Client: The target is a HipA N-terminal subdomain 1 domain-containing protein: MNTLHYKVIYRNGDKIPVEIANFYRDDNGNFVFEYKEQPKYEFPGFDASIKKYKNDHLWEQISFRVPNNIRNQFPNVPPEELLKETGGKLVTDHFEFQFVESV

The starting design is a 69-residue minibinder: QPPGVDSWEELEKALREAQKEYPKLTDKMIEEARKIFDEQGGKNVQAVYVDKTGKLYLMSKDFDFVIRQ

Modelled complex:
């Protein structure tokens, strides 16, 4: 089973990056977005008062961070795997997805 | 759904800041982005991605405009 795990990071310029959540796939194949305790920043579309979100398909708030042009170049690679290459970074906010290597 | 970009002024500010990290992102590319932003009415540009080579992706709902050096 391929594991998928990203740290969700808020990075604003030269300031120390802040880890706010984990984004991963559970043993049943569901996507999970889970805030750390008392996150300093709220990821768009995910209310920080709710600790853990689970869904059987990828949330649009995450998938849109991979440009359509890139997704179309790799149609057999799901968007959540493409985050490994793009980092999900946008000029228009400060969030990024940092892939966690399994040991 | 991501919120759209509020104004060109805010997007230009973010692009000028990104130039510091991505020197290959030229002033000419930002000017080209301005023209596309204006043509699309602003609201249709939802986000902007810059890759490690400095290529710009002006992201709309259904497709991107890609600007390169």

Where do they meet?

Consultant: The structures are modeled, so every binding effect here is a prediction, not a measurement. The site centers on two target stretches, Phe64 to Ile70 and Glu85 to Thr92. The binder's first strand makes a backbone hydrogen bond with target Val91, its first helix lies alongside, and its other strands cover target Pro67 to Ile70. I label target residues as such; all others are the binder's.

Client: Asp64, in the third strand, touches target Pro67 and hydrogen-bonds to the backbone of target Asn68 and Asn69. How would you classify Asp64Thr?

Consultant: As affinity-reducing, by prediction. The variant has no reliable placement on the target, perhaps because threonine cannot reproduce the carboxylate's hydrogen bonds. The starting design remains the current lead.

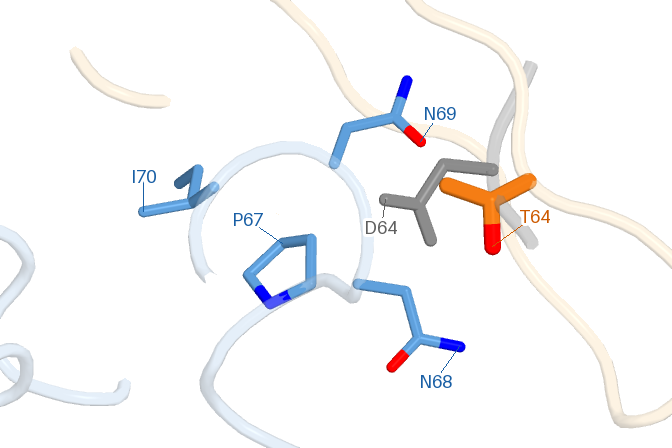
Asp64Thr, with the old side chain gray, the new one orange, and target Pro67 to Ile70 blue. In every panel, a dashed line is a polar contact in that particular model; only those that persist from model to model count as bonds in the text.

Client: Neighboring Phe63 only grazes target Asn68. Does Phe63Tyr strengthen or weaken the complex?

Consultant: Neither, in the model, so it is not kept. Tyrosine stays just as peripheral, and its hydroxyl seems to find no partner.

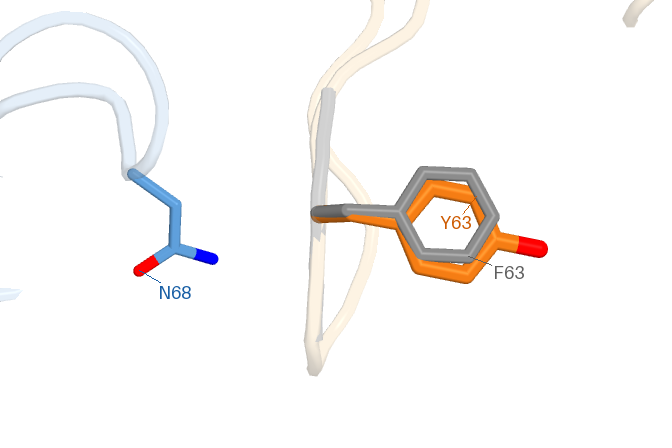
Phe63Tyr beside target Asn68.

Client: In the first strand, Ala47 rests against target Phe64 and Leu90, while Val48 makes the backbone bond to target Val91. Do Ala47Val and Val48Ala together bring stronger binding?

Consultant: No, predicted binding matches the current lead, which stays. The binder shifts and Val47 takes over that bond. Gln46 reaches target Phe64, but Tyr49 leaves target Pro67, Ile70 and Thr86, so gains and losses may cancel.

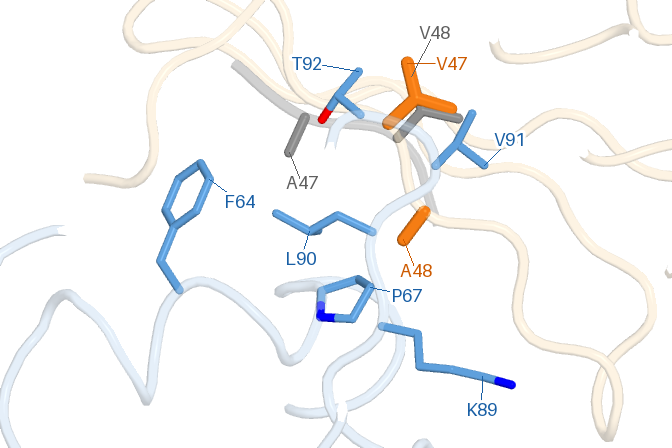
Ala47Val and Val48Ala near target Phe64, Leu90 and Val91.

Client: Does Ala47Trp, at that same contact with target Phe64 and Leu90, give better affinity?

Consultant: No, poorer affinity is expected, and it is dropped. No dependable bound arrangement emerges. The indole is probably too bulky for a position so close to the target.

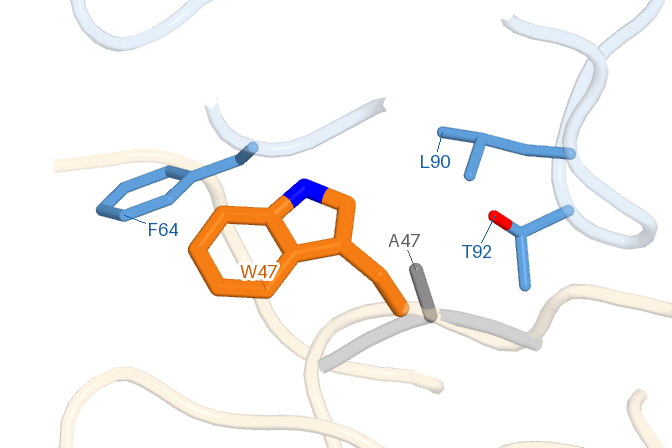
Ala47Trp with target Phe64, Leu90 and Thr92.

Client: Back at Asp64, with its bonds to target Asn68 and Asn69, does Asp64Gly undermine the current lead or build on it?

Consultant: It undermines predicted binding severely and is discarded. Again the binder cannot be placed with confidence. Glycine removes the hydrogen-bonding side chain and may also loosen the strand.

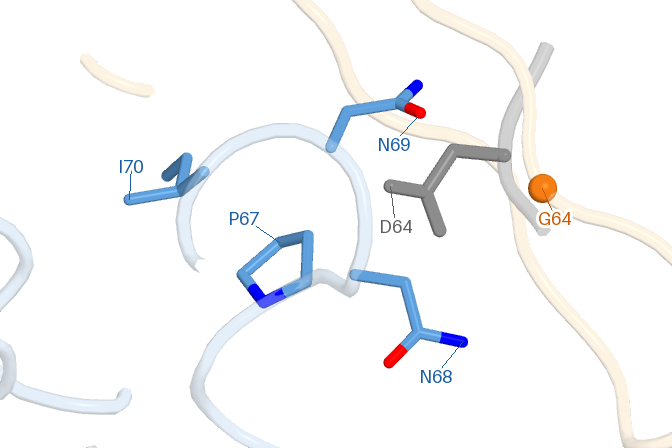
Asp64Gly with target Pro67 to Ile70.

Client: Asp62 sits in a loop, just brushing target Asn68. Is Asp62Ser enhancing, reducing or neutral for affinity?

Consultant: Neutral, as computed, and not adopted. Serine makes the same glancing contact, which suggests the charge here contributes little.

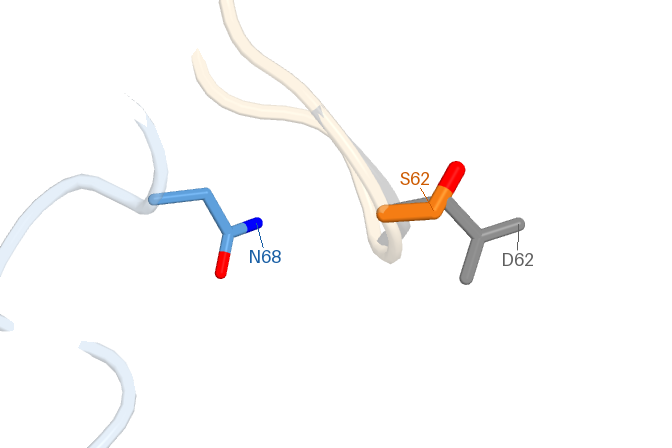
Asp62Ser beside target Asn68.

Client: Met59, in the second strand, lies against target Phe64, Arg65, Pro67 and Leu90. Does Met59Asp strengthen or weaken the complex?

Consultant: It strengthens the modeled complex and becomes the current lead. Asp59 touches target Asn68 and hydrogen-bonds to its backbone. The binder shifts: the backbone bond with target Val91 passes from Val48 to Ala47, Ala14 meets target Thr92, and Leu15 meets target Val91. A short carboxylate suits an exposed backbone NH, and that bond, with the new seating, plausibly outweighs the lost methionine packing.

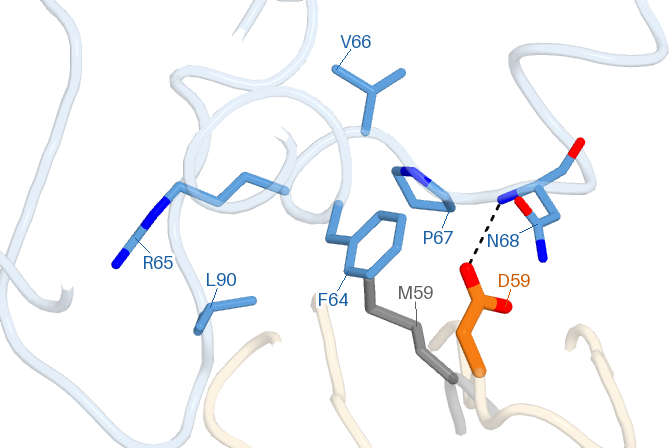
Met59Asp among target Phe64 to Asn68 and Leu90.

Client: Glu21, in the first helix, now has no consistent target contact. Does Glu21Leu bring stronger binding?

Consultant: No, computed binding is about level, so the current lead stands. Leucine reaches target Gly13, apparently too small a contact to matter alone.

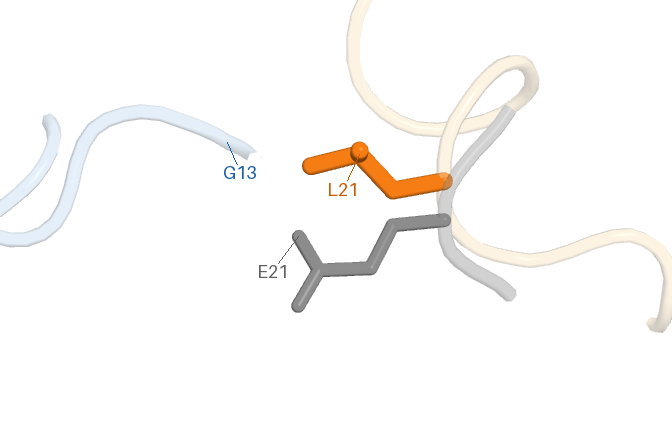
Glu21Leu beside target Gly13.

Client: Loop residue Pro3 has no lasting contact, while Gln46, in the first strand, leans on target Phe64. Does Pro3Gln with Gln46Asp give better affinity?

Consultant: No, predicted affinity is poorer, and the pair is left behind. Gln3 only skims the target, Asp46 loses contact, and the backbone bond with target Val91 slips back to Val48. Losing the packing at 46 could be the cost, but this variant cannot separate the two substitutions.

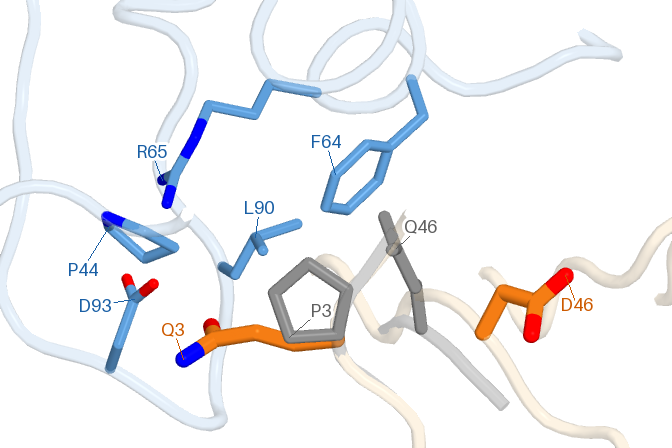
Pro3Gln and Gln46Asp with target Phe64, Arg65, Leu90 and Asp93.

Client: In the first helix, Ala18 touches target Val91 and Glu21 remains unengaged. Does Ala18Phe with Glu21Leu undermine the current lead or build on it?

Consultant: It builds on it, with better predicted binding, and both are carried forward. Phe18 sits against target Val91 and Leu21 against target Gly13. Tyr49 gains a backbone bond with target Lys89, Tyr22 trades its hydrogen bond to that lysine for packing, and Lys52 forms a salt bridge with target Glu85. Since Glu21Leu alone is neutral, the phenyl ring probably matters, covering the valine more fully, though it may need the leucine.

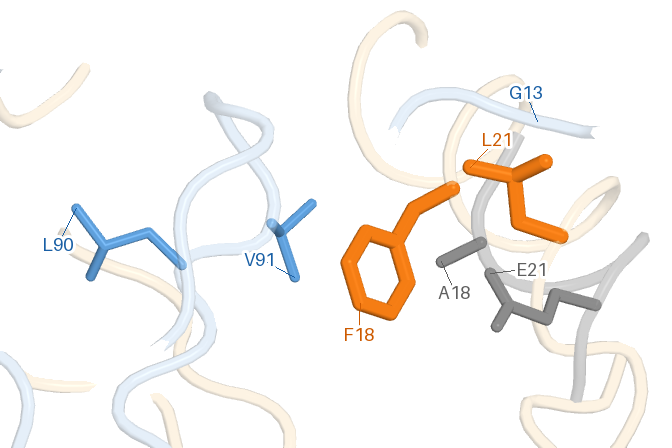
Ala18Phe and Glu21Leu with target Gly13, Leu90 and Val91.

Client: Val48 now rests on target Pro67. How would you classify Val48Thr?

Consultant: Neutral for predicted affinity, so valine stays. Threonine keeps the contact, presumably because it has nearly the same branched shape.

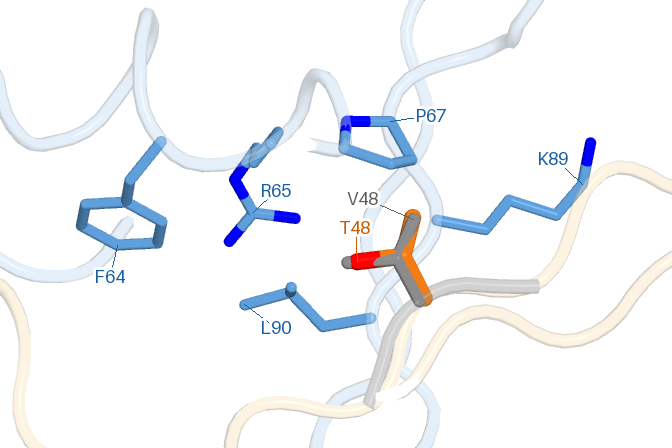
Val48Thr near target Arg65, Pro67 and Leu90.

Client: Tyr49, in the first strand, pairs its backbone with target Lys89. Does Tyr49Asp strengthen or weaken the complex?

Consultant: It greatly weakens the modeled complex and is rejected. Asp49 hardly reaches the target, and both the backbone bond and the Lys52 salt bridge disappear. A new bridge from Asp51 to target Lys89 does not compensate. The ring may help hold the strand in pairing position.

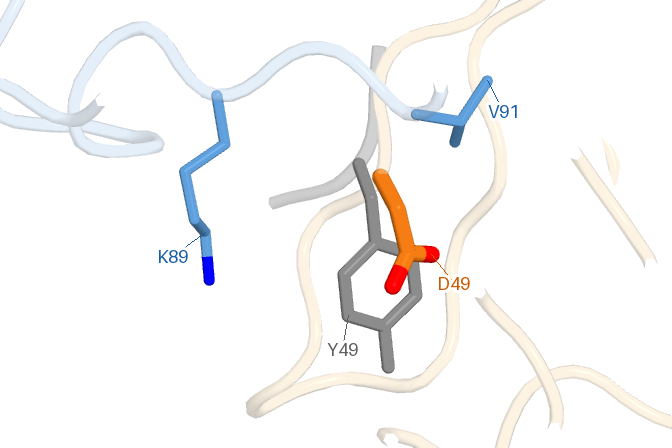
Tyr49Asp with target Lys89 and Val91.

Client: Loop residue Asp51 grazes target Lys89, and Asp64 lies against target Asn68. Do Asp51Glu and Asp64Ile bring stronger binding?

Consultant: No, predicted binding weakens sharply, and neither is kept. Glu51 forms a salt bridge with target Lys89, but Ile64 moves to target Asn69 and Asp59 loses its packing against target Asn68. The other Asp64 variants make the isoleucine the likelier cause, though it is not isolated here.

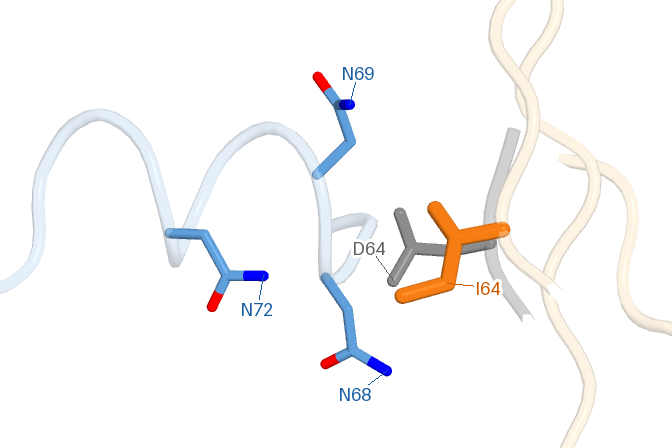
Asp64Ile with target Asn68, Asn69 and Asn72.

Client: In the current lead, Pro3 touches target Phe64. Does Pro3Gln alone give better affinity?

Consultant: No, about equal affinity is expected, and proline stays. Gln3 makes no stable contact, so that packing looks dispensable. This points toward Gln46Asp in the earlier pair, although the background differs.

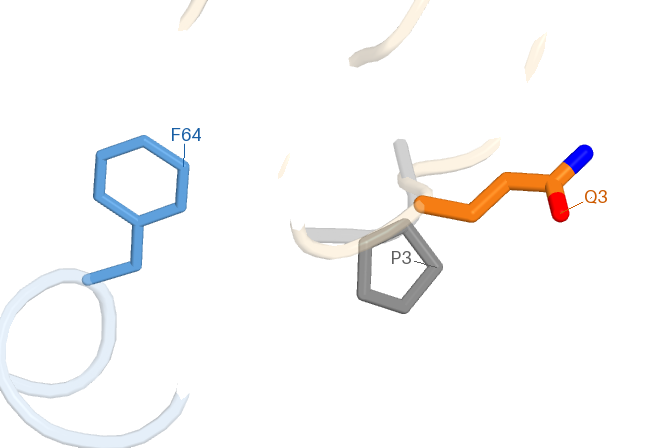
Pro3Gln beside target Phe64.

Client: Returning to Tyr49 and its backbone bond with target Lys89, does Tyr49Ala undermine the current lead or build on it?

Consultant: It badly undermines computed binding and is set aside. Ala49 only brushes target Thr86 and Lys89, and the backbone bond and Lys52 bridge go again. Alanine is uncharged, so the missing ring explains both results better than aspartate's charge does.

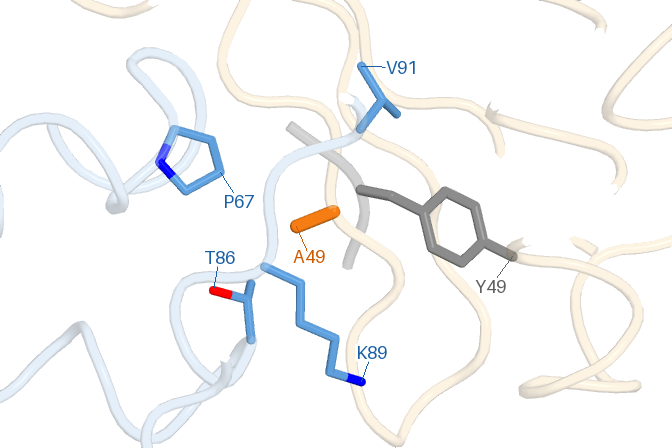
Tyr49Ala with target Pro67, Thr86, Lys89 and Val91.

Client: How would you classify Tyr49Gly with Asp51Ser, replacing one residue bonded to target Lys89 and one that skims it?

Consultant: Strongly affinity-reducing in the prediction, so the current lead holds. Both new residues make only marginal contact, Leu15 leaves target Val91, and the Lys52 bridge is lost. That fits a need for bulk at 49, though serine's share is unknown.

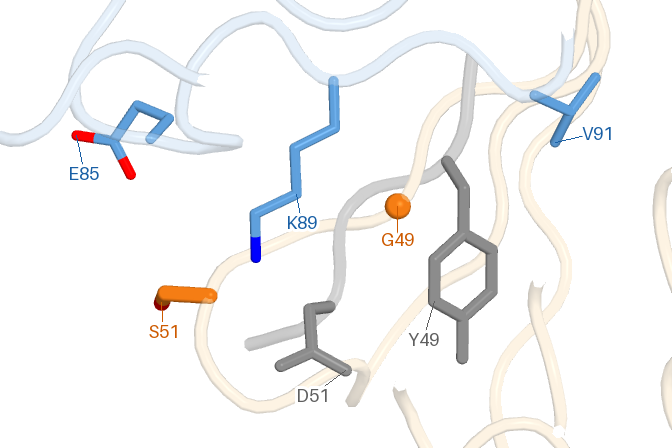
Tyr49Gly and Asp51Ser with target Glu85, Lys89 and Val91.

Client: Does Tyr49Trp, at the same pairing with target Lys89, strengthen or weaken the complex?

Consultant: It strengthens it in the model and becomes the current lead. Trp49 keeps the backbone bond and adds no new contact, so the contacts do not explain the gain. A larger aromatic ring might steady the strand.

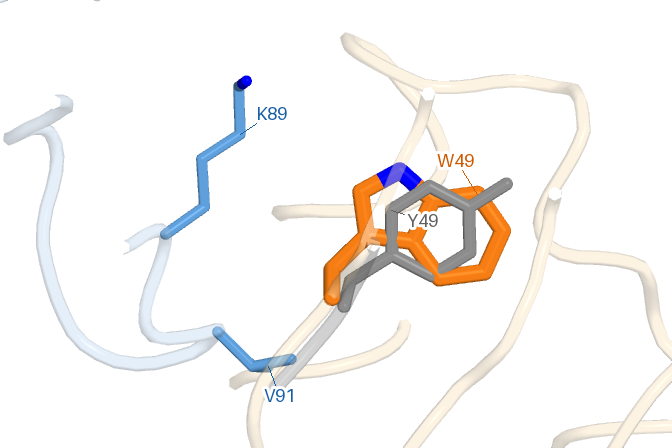
Tyr49Trp with target Lys89 and Val91.

Client: Gln1, at the binder's tip, lightly touches target Glu60 and Gln61. Does Gln1Lys bring stronger binding?

Consultant: No, predicted binding matches the current lead, and glutamine stays. Lysine finds no lasting partner despite the nearby glutamate, perhaps because the chain end is mobile.

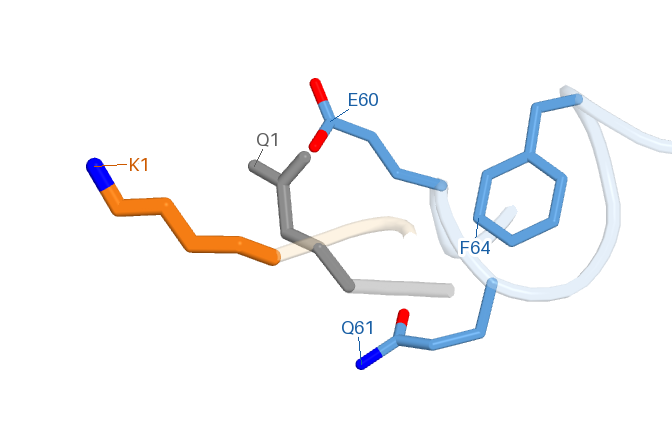
Gln1Lys with target Glu60, Gln61 and Phe64.

Client: Which design comes out best overall?

Consultant: The one carrying Ala18Phe, Glu21Leu, Tyr49Trp and Met59Asp. Its interface is confidently modeled, and it is predicted to bind far better than the start: QPPGVDSWEELEKALREFQKLYPKLTDKMIEEARKIFDEQGGKNVQAVWVDKTGKLYLDSKDFDFVIRQ

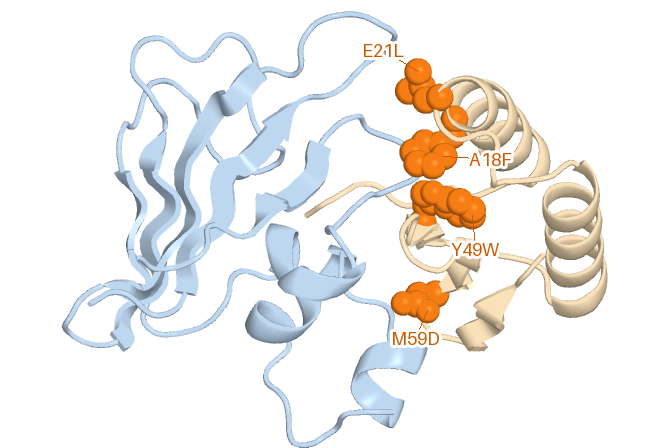
The whole final complex, target pale blue and binder pale orange, with side chains changed from the start as orange spheres.

Client: So what does this target want from a binder?

Consultant: The predictions favor three features. The first is a strand paired with the target backbone, Ala47 with target Val91 and residue 49 with target Lys89. Position 49 does best with a large aromatic, tryptophan ahead of tyrosine, and the salt bridge from Lys52 to target Glu85 accompanies that pairing. The second is hydrophobic cover for target Val91 from Ala14, Leu15 and Phe18, with Leu21 extending to target Asn12 and Gly13. The third is aspartate at both 59 and 64, hydrogen-bonding to target Asn68.

They disfavor small residues at 49, replacing Asp64, tryptophan at 47 and possibly aspartate at 46. The single substitutions at 1, 3, 48, 62 and 63 change little, and a new salt bridge from position 51 does not rescue predicted binding when a main anchor is disturbed.